# Nanobody replacements at a recombinase catalytic domain

The target is a resolvase/invertase-type recombinase catalytic domain-containing protein from Bacillota, possibly a single domain of it. The site combines a largely hydrophobic helical surface with neighboring strands and loops.

Target sequence: MRRKKKTIECIEYLSVSAPLDKVDRLEDKQSKYIHEYVKNKEYMIVGTERRHGFSQNDVDRQWHQIVDKIKKKQVDGVIVANMSVITDNLIDAFVKIAQVQAAGGIIVTVDDGRLAMQLRGF

Starting nanobody (VHH): QLQLVESGGGLVQAGGSMRLSCAASGSIIRDFFGWHRQAPGKQRELVAAILGTSTDYDDSVKGRFTISRDNTKNTVYLQMNSLKVEDTAVYYCARFATIRGAILIYWGQGTQVTVSS

Numbering is sequential along each chain and follows no antibody scheme. All structures and binding effects here are computed, so experiments might show something different.

At the start, binder Phe32 and Phe96 lie against target Phe94 and Leu115, CDR2 covers target Leu90 and Ile91, and the CDR3 backbone pairs with target Ile107 and Thr109. Each step alters the reference, meaning the best binder so far, and is compared with it.

## The surface around target Leu90 and Phe94

Step 1 changes phenylalanine 32 to leucine, glycine 34 to leucine and leucine 51 to tyrosine, and predicted affinity falls. In the reference, Phe32 and Leu51 both contact target Leu90, while Gly34 grazes target Phe94. The variant cannot be placed reliably, and no single replacement can be blamed.

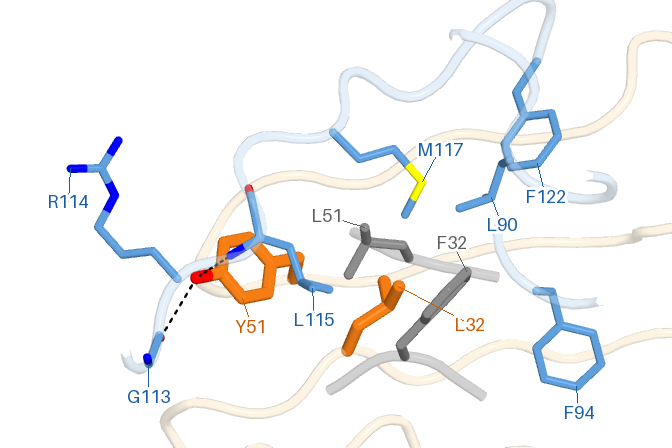
Phenylalanine 32 to leucine and leucine 51 to tyrosine near target Leu90, Phe94 and Leu115, with old side chains gray, new ones orange and target residues blue. Here and below, any dashes link polar atoms that lie close in one sampled model; a bond that most other predictions lack is treated as absent in the text.

Step 2 combines phenylalanine 32 to aspartate, leucine 51 to phenylalanine and isoleucine 105 to leucine. Predicted binding is essentially unchanged, so the reference stays. Asp32 retains only target Leu115, and Leu105 only target Ala98, while Phe51 adds contacts along target Arg114 to Ala116. Gains and losses may cancel.

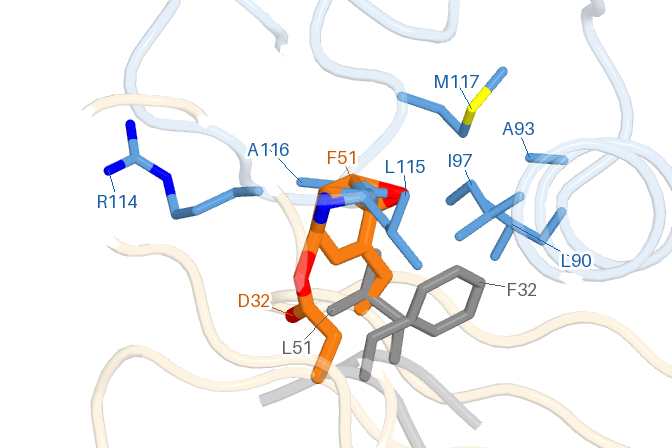
Leucine 51 to phenylalanine and phenylalanine 32 to aspartate, with target Leu90 and Arg114 to Met117.

Step 3, serine 54 to leucine in CDR2, is computed to be strongly unfavorable. The serine only brushes target Leu90, and the variant has no dependable binding geometry. So light a contact does not explain the loss, though a hydrophobic side chain may suit this edge poorly.

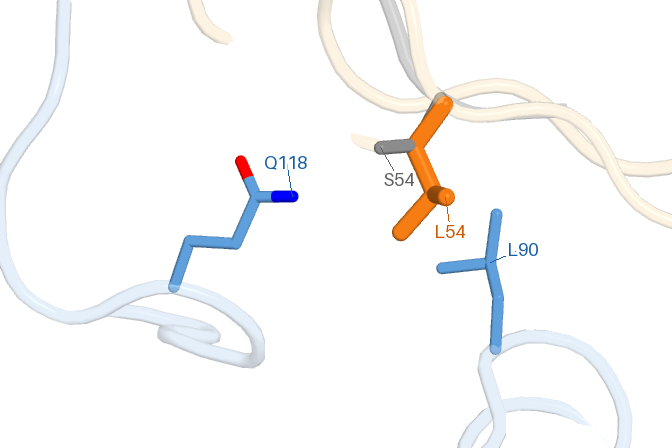
Serine 54 to leucine, overlaid on the reference pose beside target Leu90 and Gln118.

In step 4, glycine 34 to glutamate joins aspartate 56 to histidine and glycine 101 to valine. Predicted affinity falls sharply, leaving the complex uncertain. In the reference, Asp56 rests on target Leu90 and Ile91, and Gly101 shares a backbone hydrogen bond with target Thr109. Crowding at either glycine position is plausible, but the effects cannot be separated.

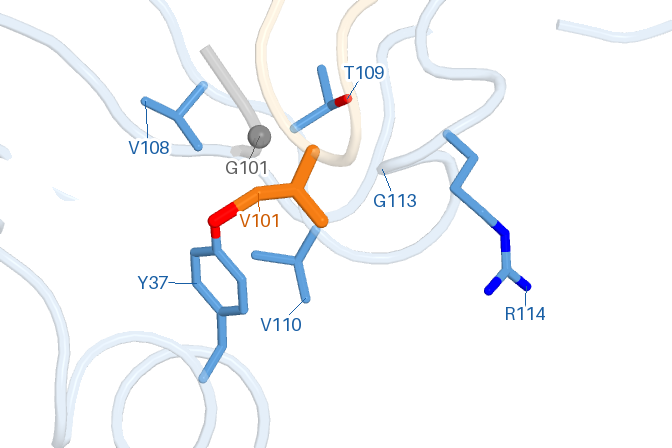
Glycine 101 to valine near target Tyr37, Val108 and Thr109.

Step 5 takes isoleucine 50 to tryptophan, and predicted binding is greatly reduced. This CDR2 isoleucine hardly reaches target Leu90, so the bulky ring may instead disturb the nanobody's own packing. There is no trustworthy model of the complex to check this against.

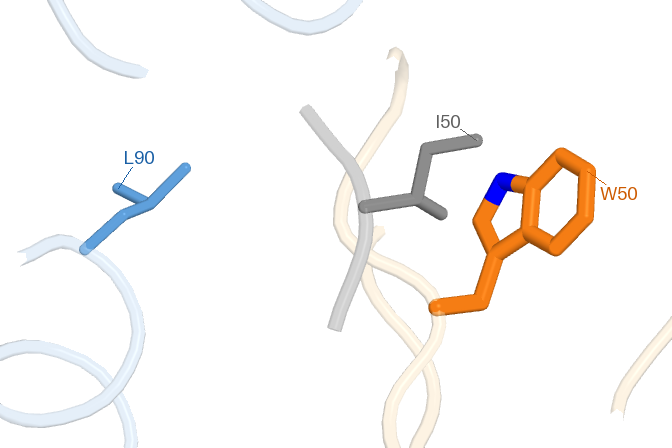
Isoleucine 50 to tryptophan beside target Leu90.

Aspartate 56 to valine, step 6, is predicted to be harmful. Valine might seem a good match for the aspartate's neighbors, target Leu90 and Ile91, yet the variant finds no convincing placement. The position may depend on the carboxylate or on the side chain's shape.

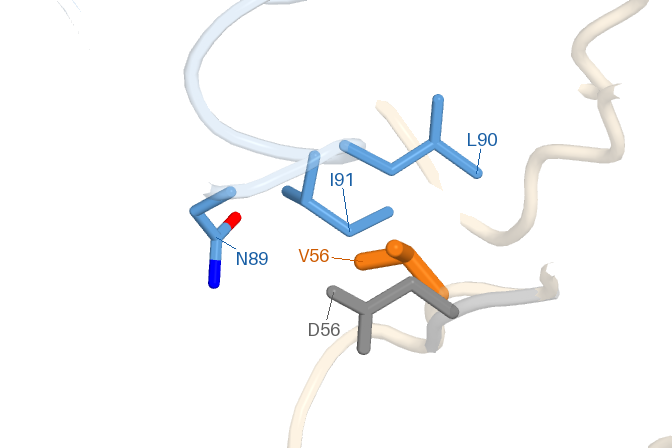
Aspartate 56 to valine, superimposed on the reference pose with target Asn89, Leu90 and Ile91.

## The target strand and the Arg114 loop

Step 7 converts arginine 30 to aspartate in CDR1 and is predicted to be harmless, without a gain that would change the reference. A positive charge close to target Arg114 gives way to an acidic residue touching it. The apparent repulsion therefore seems to cost little.

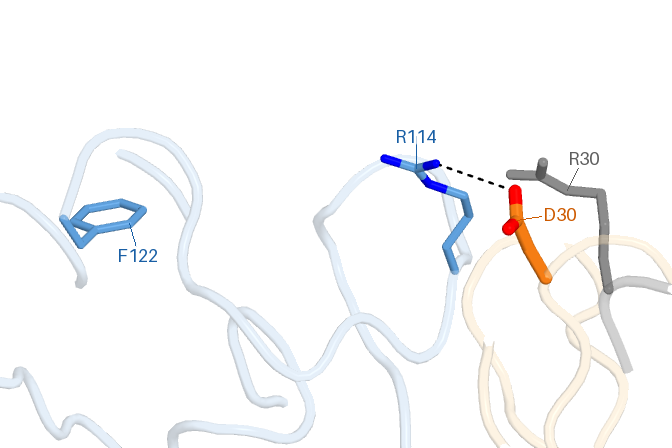
Arginine 30 to aspartate with target Arg114 and Phe122.

Step 8 brings together tyrosine 57 to valine, glycine 101 to leucine and isoleucine 103 to methionine; predicted binding is reduced. In the reference, Tyr57 skims target Ile91, while Gly101 and Ile103 pair with the target strand and Ile103 also meets target Ile97 and Leu115. That pairing may suffer, but the variant's contacts are unresolved.

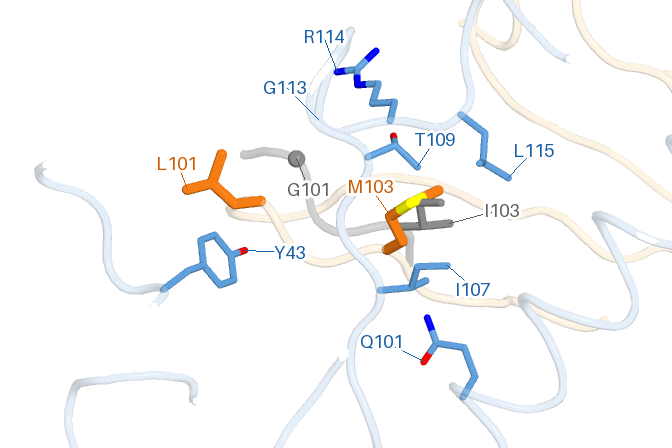
Isoleucine 103 to methionine and glycine 101 to leucine near target Ile107, Thr109 and Leu115.

With alanine 102 to serine, step 9, predicted affinity falls. This CDR3 alanine lightly touches target Tyr43 and Ile106 to Val108. A hydroxyl may be unwelcome in such nonpolar surroundings, although the serine cannot be located with confidence.

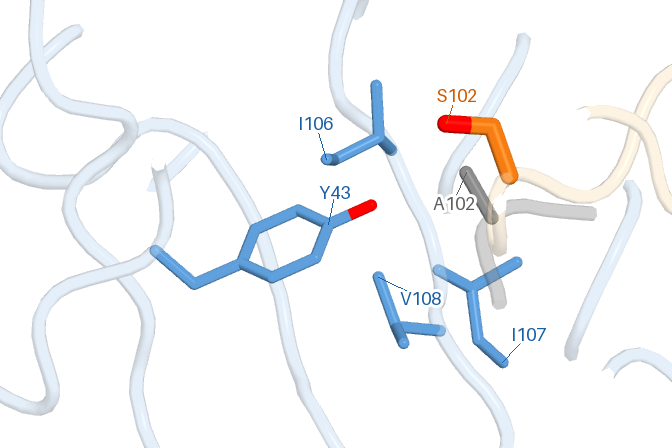
Alanine 102 to serine among target Tyr43, Ile106, Ile107 and Val108.

## The CDR2 edge and the CDR3 turn

Step 10 changes serine 54 to lysine, and predicted affinity rises. Where serine made only glancing contact, lysine lies against target Leu90 and hydrogen-bonds to the backbone of target Asp88. A long aliphatic stem ending in a hydrogen-bond donor may explain why it fares better than leucine. Binder Asp56 loses contact with target Ile91. The Lys54 design becomes the reference.

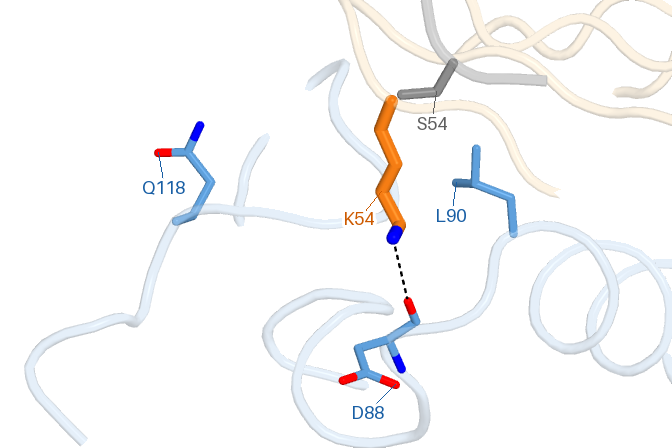
Serine 54 to lysine with target Asp88, Leu90 and Gln118.

Tyrosine 57 to phenylalanine, step 11, leaves predicted binding about unchanged and is not kept. Both rings make only marginal contact with target Ile91, suggesting that the hydroxyl matters little.

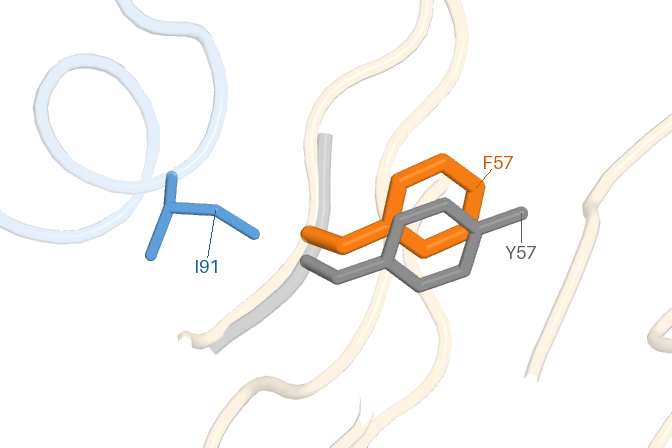
Tyrosine 57 to phenylalanine beside target Ile91.

Step 12, glycine 101 to arginine, is predicted to be very harmful, and no reliable complex emerges. Glycine's small size or backbone freedom probably allows its hydrogen bond to target Thr109. The combinations containing valine or leucine here are consistent with that reading.

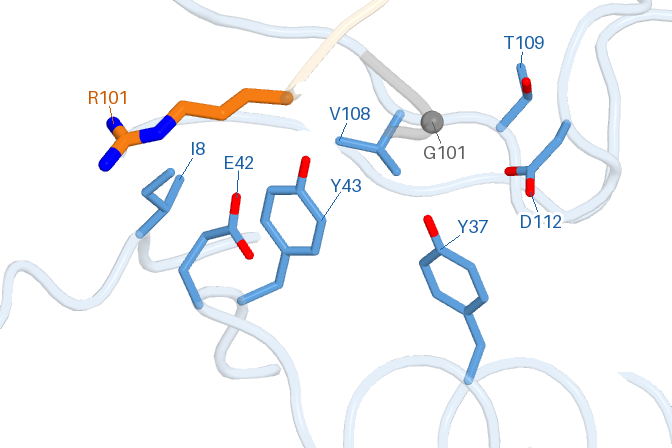
Glycine 101 to arginine, overlaid on the reference pose near target Tyr37, Glu42, Tyr43 and Thr109.

In step 13, aspartate 56 to threonine is computed to be strongly unfavorable. In this reference, Asp56 touches target Asn89 and Leu90 and hydrogen-bonds to the latter's backbone. The variant's arrangement is uncertain, but threonine, like valine, is uncharged and branches near the backbone, so polarity alone appears insufficient.

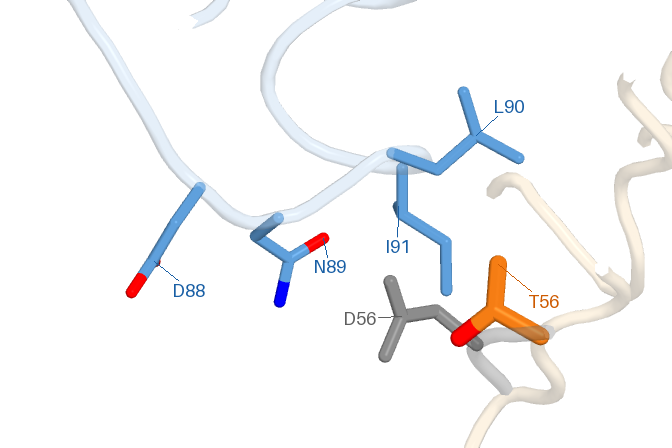
Aspartate 56 to threonine beside target Asp88 to Ile91.

## The patch around target Leu115 and its flanks

Step 14 combines arginine 30 to asparagine, phenylalanine 32 to alanine and leucine 51 to serine. Predicted binding is improved. The Asn30 backbone and Ser51 both gain hydrogen bonds to the backbone of target Arg114. Ala32 keeps target Phe94 and Leu115 but gives up target Leu90 and Ala93. Elsewhere, binder His36, Lys54 and Ile103 lose contacts with target Phe94, Leu90 and Gln101, respectively. Smaller side chains may let the target loop approach more closely. All three replacements enter the reference, with no way to credit one alone.

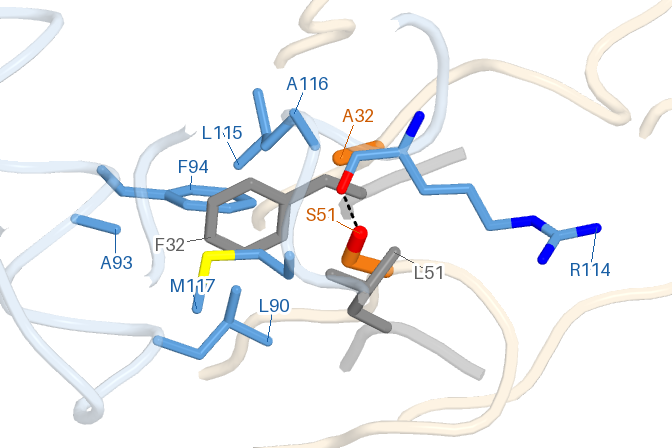
Phenylalanine 32 to alanine and leucine 51 to serine near target Leu90, Phe94, Arg114 and Leu115.

Step 15 takes arginine 100 to tyrosine in CDR3, and predicted affinity falls. The backbone hydrogen bond to target Tyr43 survives, but the one to target Tyr37 disappears, as does the salt bridge with target Glu42. Losing these polar links is a likely cause.

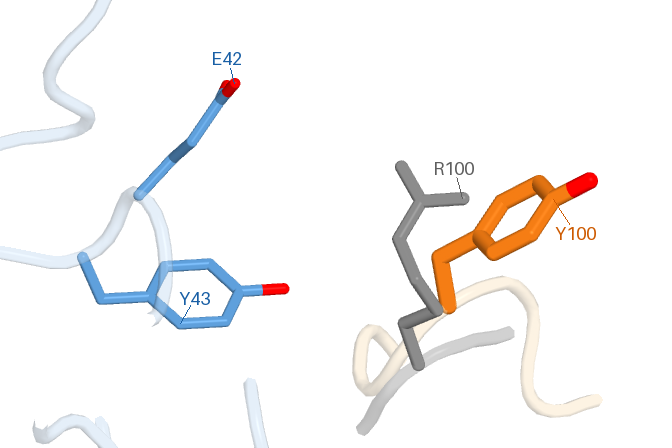
Arginine 100 to tyrosine with target Glu42 and Tyr43.

Step 16 changes lysine 54 to methionine, aspartate 56 to isoleucine and isoleucine 105 to tyrosine; predicted binding is greatly reduced. Met54 and Ile56 lack the polar groups for hydrogen bonding to the target backbone, and Tyr105 adds bulk where isoleucine meets target Ile97, Ala98 and Gln101. Any of these could contribute, and the bound geometry is undetermined.

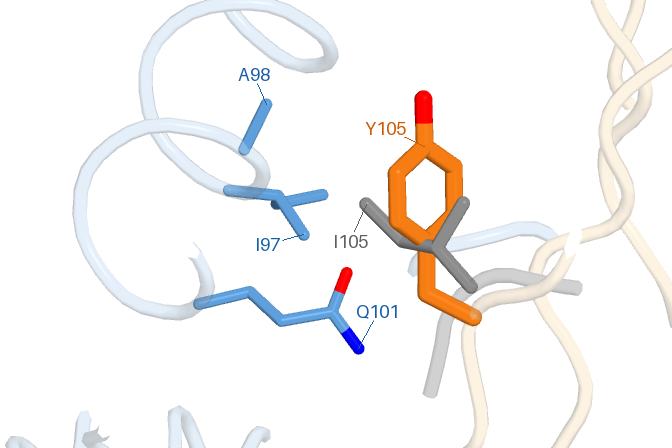
Isoleucine 105 to tyrosine, superimposed on the reference pose by target Ile97, Ala98 and Gln101.

Phenylalanine 96 to alanine in CDR3, step 17, is predicted to be helpful. Alanine still touches target Phe94 and Leu115, though no longer target Ile97. Binder Ile105 gains target Phe94 while losing its packing against target Gln101. Binder Lys54 regains target Leu90, and binder Asp56 trades target Ile91 for Asn89. Removing the ring may allow the surfaces to settle together differently. Ala96 is carried forward.

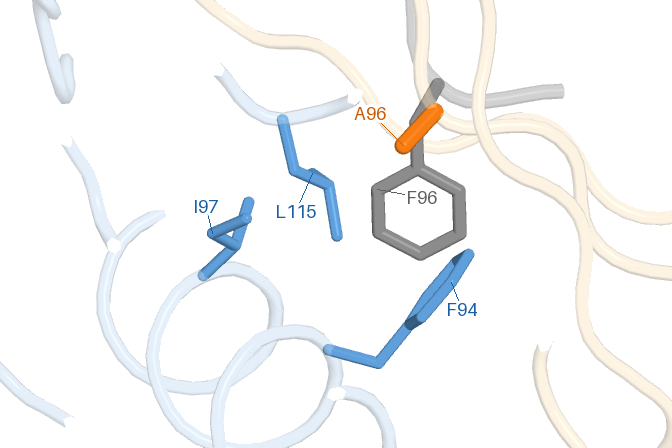
Phenylalanine 96 to alanine with target Phe94, Ile97 and Leu115.

Step 18, glycine 34 to histidine in CDR1, is computed to be unfavorable. Histidine presses against target Phe94, which glycine scarcely reached, and binder Arg100 and Ile103 gain contacts. However, binder Ile105 loses target Phe94, Ala98 and its hydrogen bond to target Gln101. The added ring may displace more useful interactions.

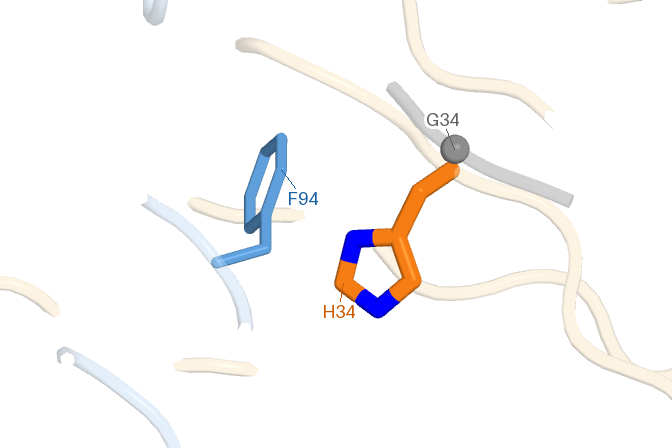
Glycine 34 to histidine beside target Phe94.

## The whole interface

The best design is that of step 17, carrying Asn30, Ala32, Ser51, Lys54 and Ala96. Its predicted binding is greatly improved over the start, and its modelled interface is moderately confident.

Final sequence: QLQLVESGGGLVQAGGSMRLSCAASGSIINDAFGWHRQAPGKQRELVAAISGTKTDYDDSVKGRFTISRDNTKNTVYLQMNSLKVEDTAVYYCARAATIRGAILIYWGQGTQVTVSS

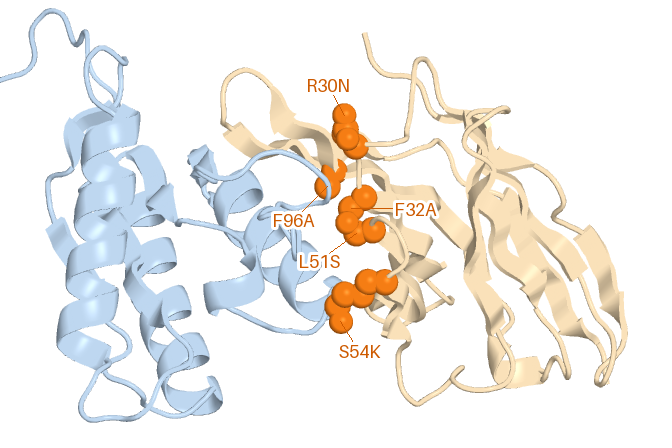
The final complex, with the target pale blue, the binder pale orange and side chains that differ from the start as orange spheres.

The predictions favor covering the target's hydrophobic helical surface with aliphatic side chains: binder Leu46, Ala49, Ile103 and Ile105. Alanine is preferred to phenylalanine at binder position 96. Asn30, Ala32 and Ser51 are favored as a group, pairing smaller side chains with hydrogen bonds to the backbone of target Arg114.

In CDR2, the predictions favor a long donor, Lys54, and a carboxylate, Asp56, for the target backbone at Asp88 and Leu90. In CDR3, they favor keeping Gly101, Ala102 and Ile103 along the target strand. Binder Arg100 is preferred to tyrosine, although its salt bridge is absent from the final model.

The predictions disfavor bulk at binder positions 34 and 101, tryptophan at 50, leucine at 54, valine or threonine at 56, and serine at 102. A nearby hydrophobic target residue is not enough reason to make a binder side chain larger or less polar.